# Side-chain replacements in a nanobody against an archaeal hydrogenase

The target was a hydrogenase from Archaea, or possibly one domain of it.

Target sequence: MCIAAPAKIVEINDNIATCDFGGVKQEAKLDLVEADIGSYVLIHSGYAIEVLTEEAAKESLNAWNELLEELENE

Starting nanobody, numbered sequentially along the chain: EVQLVESGGGLVQPGRSLTLSCAASGFTVSRSLMGWYRQAPGKQRELVALIFRDLRAYADSVKGRFTISRDNAKNSIYLQMNSLRPEDTALYYCAKIKKVDFFEASGEEDYWGQGTQVTVSS

Backbone model:
């Protein structure tokens, strides 16, 4: 199962963003979106697939954490 | 009973490699957000790496040198540490992480192991 993770872009180099997720970093390719440092994005399969407002990013993070809780109940 | 047991630490020279292991029982690692933390003497505990399904993320200080992995059949996670430096010296903990909050740059852990010591010195 692939899940989309919300993250904040903190650095961009050669169309590859370094994104902050919970205090750790992951890379995402920006080939599919237009985003800048400070943008919130959803990351799926190594790509940023959607740019989010801060409010939408908070909602996405909450949903992500709810998924973690639900997976424990199985 | 949930247990996390770290192993694989030791004394190594700079530039060498170690593999840390974390054997879990009482829950399924493949369905959990797992991570490695480290704490050096006199410093705050810091998150080093996360793993959940296909997601892997790393602290800047270890990116490109450390690799987190999971073996579902053994209910275990691992941390491959290459090109070790003296500043990597720390007590390394395996953790099951309850939730993530990047707006506060923090995570909340459910459970920890007792840790395995890694010492990098000439």
């Amino acid at each position: 199962m692939c899940i989309a993770a919300p993250a904040k872009i903190v650095e961009i180099n050669d169309n590859i963003a370094t994104c902050d997720f919970g205090g750790v970093k992951q890379e995402a390719k920006l080939d599919l979106v237009e985003a800048d440092i400070g943008s919130y994005v959803l990351i799926h399969s190594g790509y940023a697939i959607e740019v989010l407002t801060e409010e939408a990013a908070k909602e996405s993070l909450n949903a992500w954490n709810e998924l973690l809780e639900e997976l424990e109940n199985e | 009973e949930v247990q996390l047991v770290e192993s694989g630490g030791g004394l190594v020279q700079p530039g060498r490699s170690l593999t840390l292991s974390c054997a879990a029982s009482g829950f399924t690692v493949s369905r959990s957000l797992m991570g490695w933390y480290r704490q050096a003497p006199g410093k705050q505990r810091e998150l080093v790496a996360l793993i959940f399904r296909d997601l892997r993320a790393y602290a800047d200080s270890v990116k490109g040198r450390f690799t987190i992995s999971r073996d579902n059949a053994k209910n275990s996670i691992y941390l491959q540490m290459n090109s070790l430096r003296p500043e990597d010296t720390a007590l390394y903990y395996c953790a099951k992480i309850k939730k993530v909050d990047f707006f506060e740059a923090s995570g909340e852990e459910d459970y920890w192991g007792q840790g395995t010591q890694v010492t990098v010195s000439s």

All structures and outcomes here were computed, not measured by experiment.

## Step 1: Ala105Ser

The prediction placed Ala105Ser level with the starting nanobody, which remained the working design. In CDR3, alanine and serine both only grazed the target's Gly22 and Gly23. Elsewhere, the binder's Arg31 lost its hydrogen bond to the backbone of target Leu71, at no evident net cost.

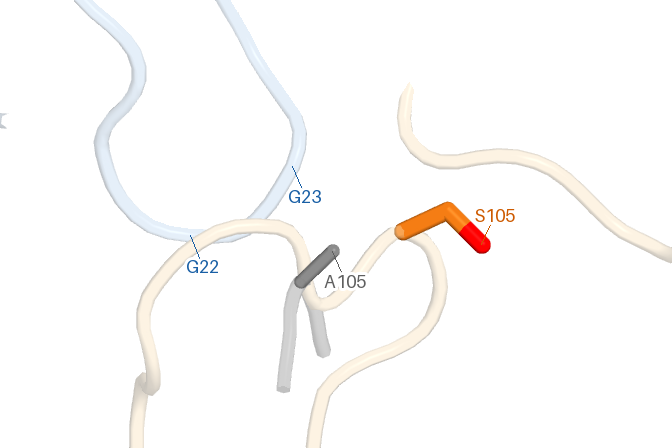
Ala105Ser near target Gly22 and Gly23, with the old binder laid onto the new pose, the old side chain gray, the new one orange and target residues blue. In every panel, a dashed line is a polar contact in that particular model; the discussion ignores those that don't recur across predictions.

## Step 2: Lys99Ile

Lys99Ile was predicted to leave the nanobody less able to bind, and was dropped. The CDR3 lysine had rested against Asn65 on a target helix, a polar neighbor that may suit isoleucine poorly. The variant could not be placed reliably, so that explanation is tentative.

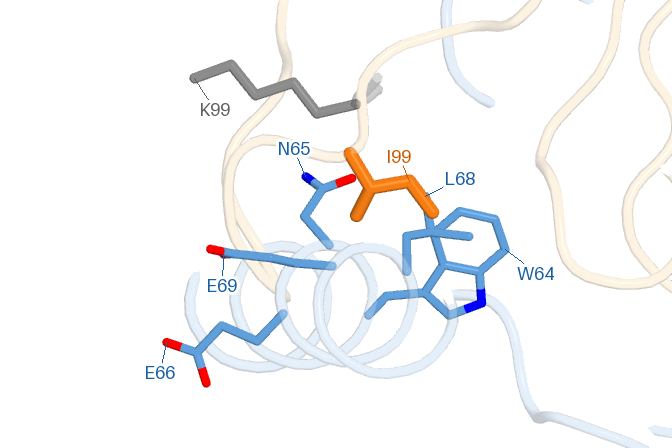
Lys99Ile laid onto the earlier design's pose, near target Trp64, Asn65, Glu66, Leu68 and Glu69.

## Step 3: Leu33Met

Modelled binding with Leu33Met was likely equal to that of the working design, so leucine stayed. This CDR1 residue packed against the target's Trp64 and Leu68. Methionine kept both contacts and also reached target Phe21, while the binder's Arg31 lost its hydrogen bond to target Leu71.

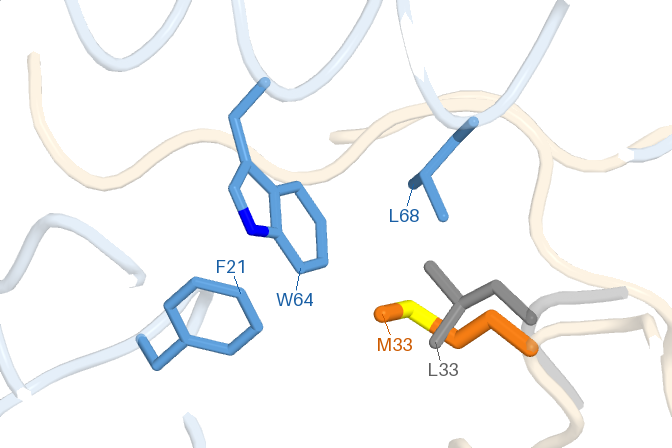
Leu33Met beside target Phe21, Trp64 and Leu68.

## Step 4: Ala105Gln

Ala105Gln ranked alongside the working design in the prediction and was not kept. Like alanine, glutamine only skimmed the target's Gly22 and Gly23, adding a faint touch on Asp20. The binder's Arg31 gained a hydrogen bond to the backbone of target Glu74, without apparent benefit.

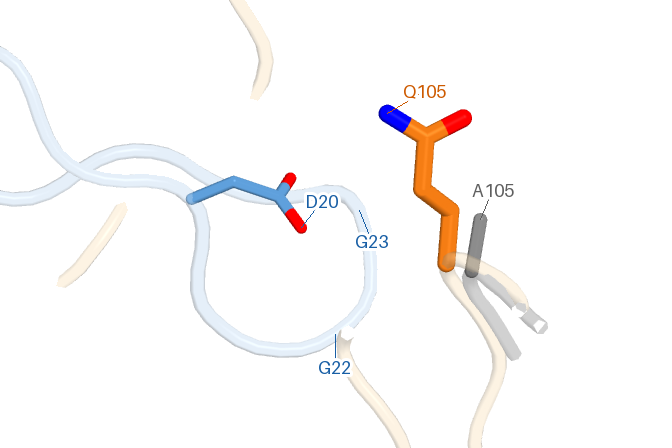
Ala105Gln near target Asp20, Gly22 and Gly23.

## Step 5: Phe103Tyr

The Phe103Tyr variant was expected to bind less well and was set aside. The CDR3 phenylalanine lay against the target's Tyr40 and the helical residues Ala57, Lys58 and Leu61. Tyrosine gave no dependable pose, perhaps because its hydroxyl was hard to accommodate in this largely nonpolar contact.

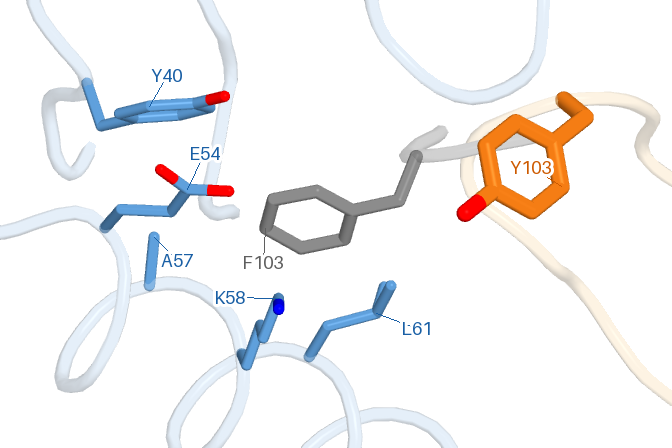
Phe103Tyr laid onto the earlier design's pose, among target Tyr40, Glu54, Ala57, Lys58 and Leu61.

## Step 6: Phe102Ile

Computed binding with Phe102Ile was likely better, and this variant became the working design. In CDR3, isoleucine kept the ring's contacts with target Pro6, Phe21, Tyr40 and Leu61 and added Ala7. The smaller, branched side chain may have fitted this hydrophobic patch more closely. The gain came even though the binder's Arg31 lost its hydrogen bond to target Leu71 and its packing against Glu74.

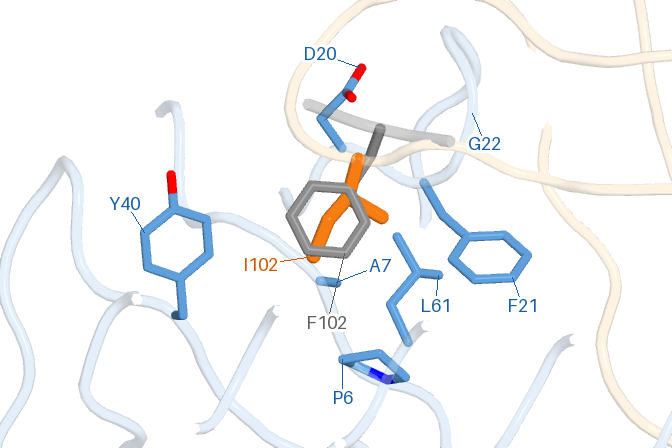
Phe102Ile among target Pro6, Ala7, Phe21, Tyr40 and Leu61.

## Step 7: Phe103Tyr

Tried next to Ile102, Phe103Tyr fell far below the working design in the prediction and was rejected. Phenylalanine had still packed against target Tyr40, Ala57, Lys58 and Leu61, whereas the tyrosine variant again had no trustworthy placement.

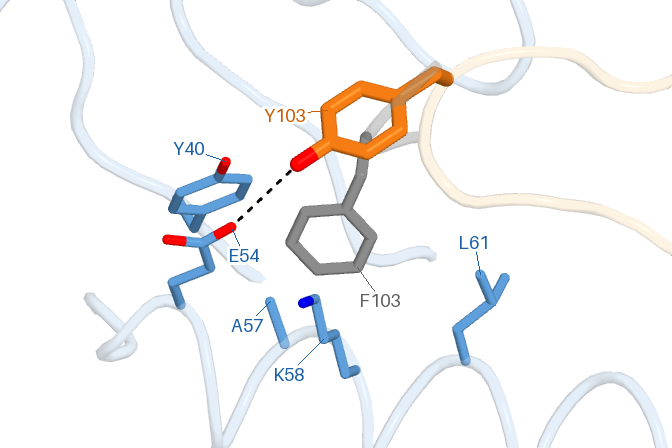
Phe103Tyr with target Tyr40, Glu54, Ala57, Lys58 and Leu61.

## Step 8: Phe52Ile

Phe52Ile was predicted to weaken binding, so phenylalanine stayed. The CDR2 ring spanned the target's Ile3, Trp64, Leu68 and Leu71, but isoleucine reached only Trp64 and Leu68. The exchange that helped at position 102 apparently left too little side chain to cover this surface.

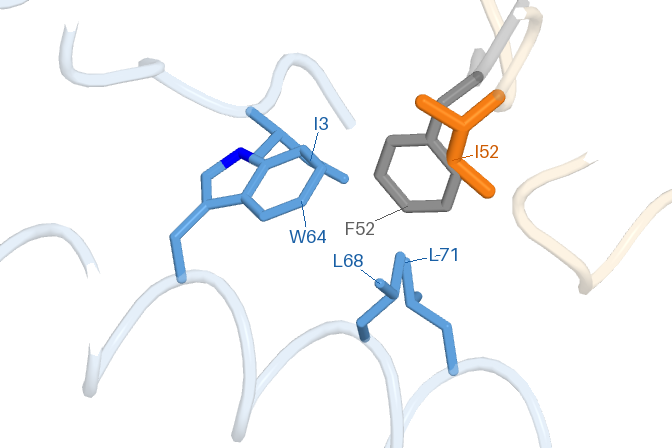
Phe52Ile beside target Ile3, Trp64, Leu68 and Leu71.

## Step 9: Glu109Ala

With Glu109Ala, modelled binding likely surpassed that of the working design, and the replacement was carried forward with Ile102. Neither side chain at this CDR3 position made lasting contact with the target, although the binder's Ala57 gained packing against target Gln26. Direct contacts therefore did not explain the gain. The target is rich in acidic residues, so removing a negative charge may have eased long-range repulsion.

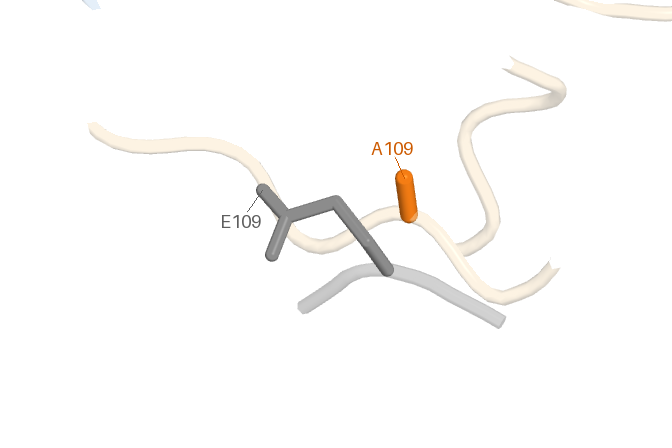
Glu109Ala, with no target residue close enough to be drawn.

## Step 10: Leu33His

The calculation put Leu33His far below the working design, and it was discarded. Leucine had packed against target Trp64 and Leu68, while the histidine variant could not be positioned with confidence. Since methionine was tolerated, this site probably needed a nonpolar side chain.

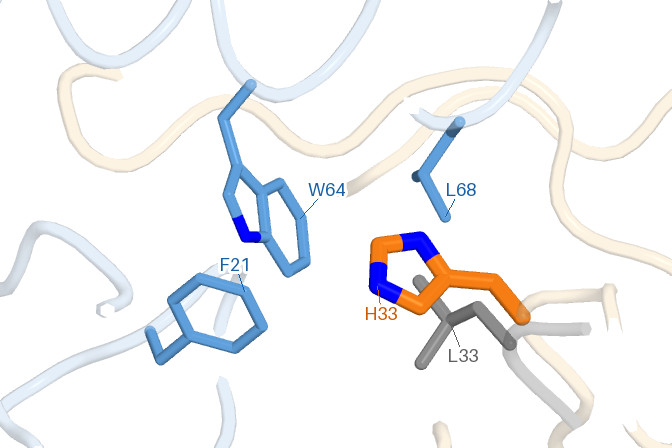
Leu33His near target Phe21, Trp64 and Leu68.

## Step 11: Lys96Tyr

Lys96Tyr was expected to leave the nanobody far less able to bind and was not adopted. The CDR3 lysine formed a salt bridge with target Glu72, which tyrosine scarcely reached. The binder's Lys98 took up a bridge to Glu72, apparently without making up the loss. Binder Ala57 also lost its packing against target Gln26, and binder Ala105 its backbone hydrogen bond with target Gly23.

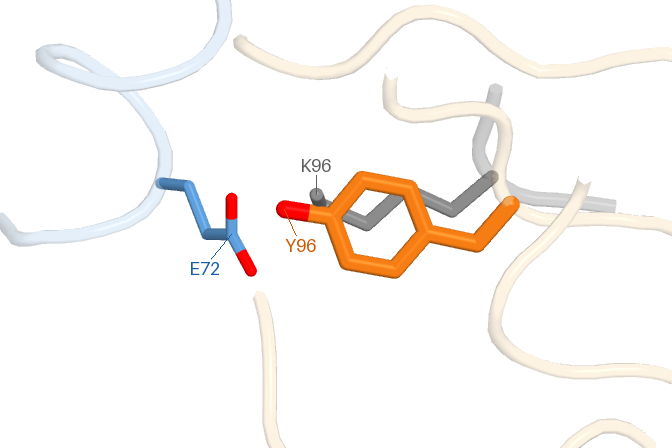
Lys96Tyr beside target Glu72.

## Step 12: Gly107Ala

Predicted binding with Gly107Ala was likely better, and it joined Ile102 and Ala109 in the working design. Glycine and alanine both just brushed target Gly22, and the backbone hydrogen bond between binder Ala105 and target Gly23 disappeared, so the contacts offered no explanation. Alanine restricts the backbone more than glycine does and may have steadied CDR3.

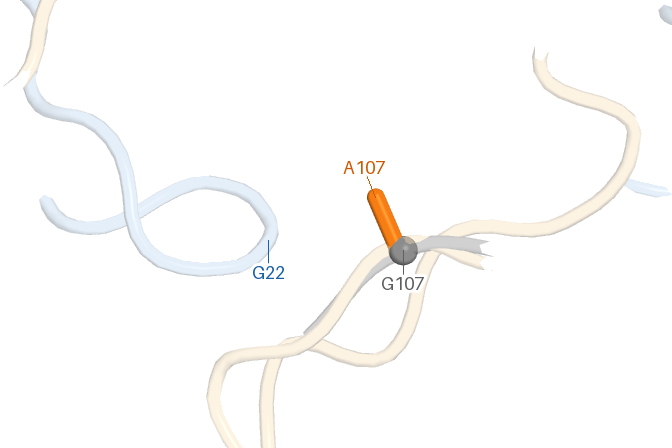
Gly107Ala near target Gly22.

## Step 13: Asp54Asn

Asp54Asn came out level with the working design in the calculation and was not retained. The CDR2 aspartate had no persistent target contact, and asparagine only grazed target Cys2. Removing a negative charge was thus no general recipe for improvement.

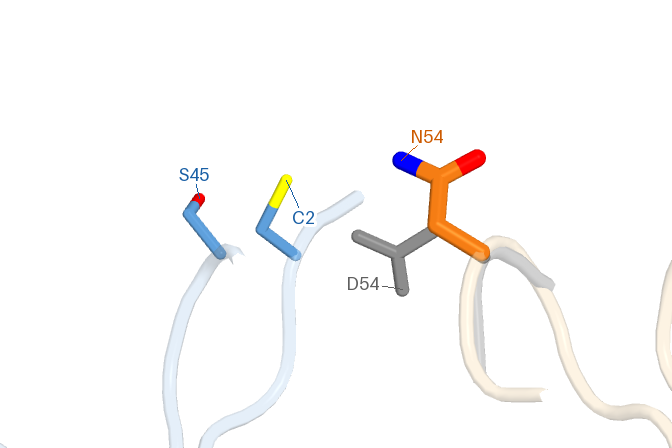
Asp54Asn near target Cys2 and Ser45.

## Step 14: Arg31Gln

The Arg31Gln variant was predicted to be just as able to bind, so arginine stayed. In the working design, this CDR1 arginine once more hydrogen-bonded to the backbone of target Leu71 and lay against Glu74. Glutamine made only glancing contact with target Leu71 and Glu72, suggesting that arginine's interactions contributed little.

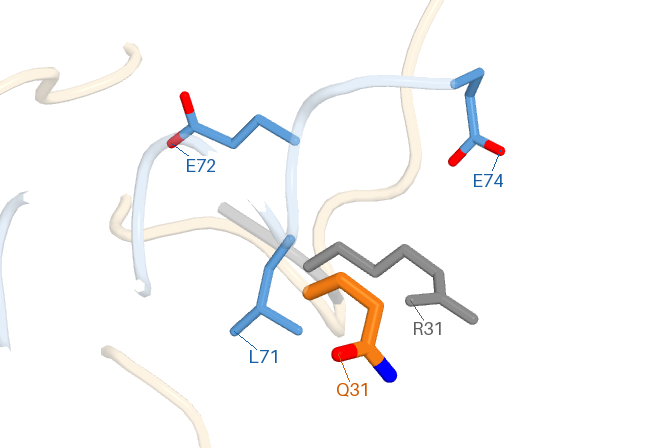
Arg31Gln beside target Leu71, Glu72 and Glu74.

## Step 15: Phe103Tyr

With Ala107 and Ala109 now present, modelled binding for Phe103Tyr was likely far worse than for the working design, and phenylalanine was kept. This time tyrosine had a defined pose, packing against target Tyr40, Lys58 and Leu61 and hydrogen-bonding to the backbones of Glu54 and Lys58. It lost phenylalanine's contact with target Ala57, however. The new bonds may not have repaid the cost of stripping water from the hydroxyl and disturbing the packing.

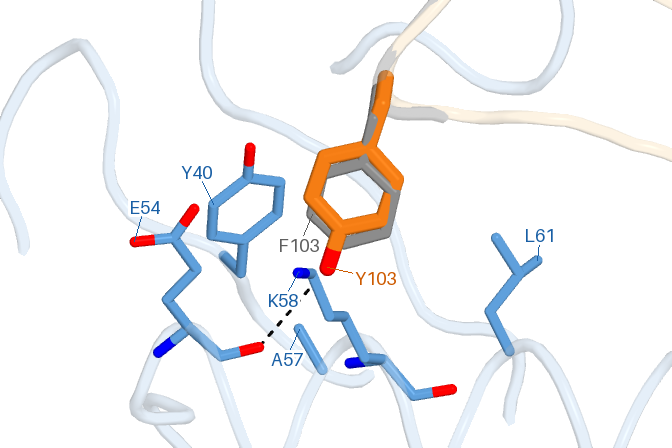
Phe103Tyr among target Tyr40, Glu54, Ala57, Lys58 and Leu61.

## Step 16: Ser32His

The prediction placed Ser32His below the working design, and it was dropped. The CDR1 serine lightly touched target Leu68 and Glu72, whereas histidine packed against Leu71 and Glu72. The added contact did not explain the decline, though the bulkier ring may have strained the loop.

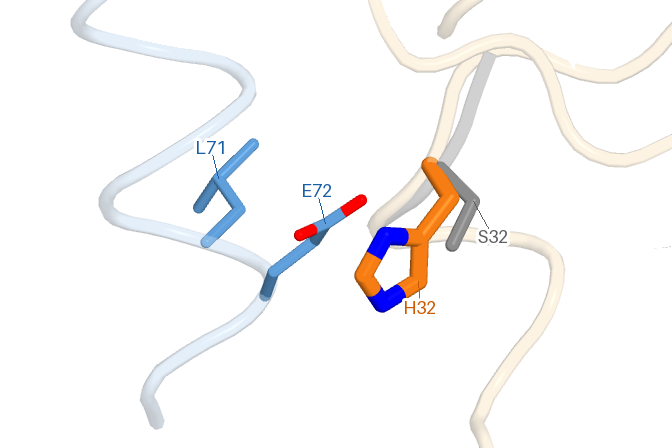
Ser32His beside target Leu71 and Glu72.

## Step 17: Arg31His

Arg31His was expected to leave binding about the same and was not kept. Histidine gave up arginine's hydrogen bond to target Leu71 and its packing against Glu74, merely brushing both residues. As with glutamine, those contacts appeared dispensable.

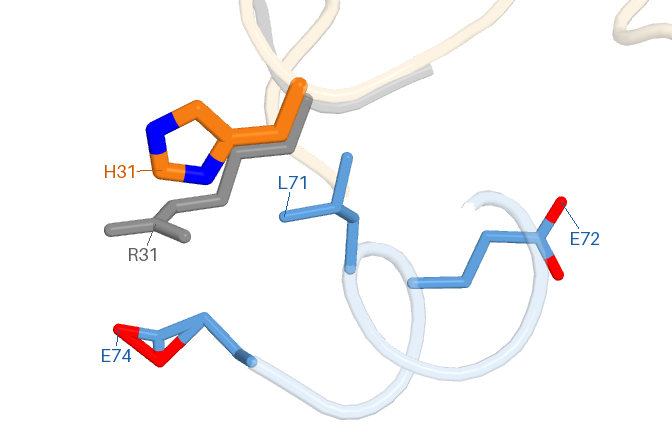
Arg31His near target Leu71, Glu72 and Glu74.

## The final design: Phe102Ile/Gly107Ala/Glu109Ala

The best design of the series carried Phe102Ile/Gly107Ala/Glu109Ala, all in CDR3. It ranked far above the starting nanobody in predicted binding, and its interface was modelled with confidence.

Final sequence: EVQLVESGGGLVQPGRSLTLSCAASGFTVSRSLMGWYRQAPGKQRELVALIFRDLRAYADSVKGRFTISRDNAKNSIYLQMNSLRPEDTALYYCAKIKKVDIFEASAEADYWGQGTQVTVSS

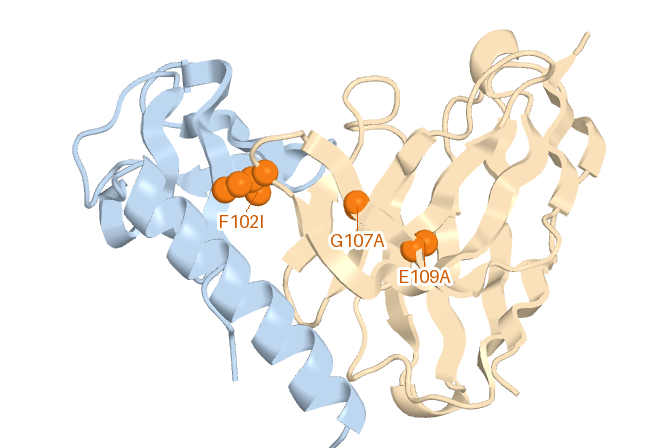
The whole final complex, with the target pale blue, the binder pale orange and the side chains of Phe102Ile/Gly107Ala/Glu109Ala as orange spheres.

## What this target wants from a binder

The predictions favored a hydrophobic core with each side chain matched to its site. Binder position 102 did better with isoleucine against target Pro6, Ala7, Phe21, Tyr40 and Leu61, while position 103 called for phenylalanine against Tyr40 and the nearby helix. Around target Trp64 and Leu68, the preference was for phenylalanine at binder position 52 and leucine or methionine at 33. Binder Leu47, Leu50, Leu55, Ala57 and Val100, which were never varied, covered target Phe21 and Val24 between them.

Among polar contacts, the predictions favored keeping binder Lys96 paired with target Glu72. Salt bridges from binder Asp60 to target Lys25 and from binder Lys63 to target Glu27 were also present but untested. Alanine was preferred at binder positions 107 and 109 despite little or no contact, while 31, 54 and 105 tolerated the replacements tried.

The models disfavored tyrosine at binder positions 96 and 103, histidine at 32 and 33, and isoleucine at 52 and 99. Extra contacts or hydrogen bonds alone were a poor guide to better predicted binding.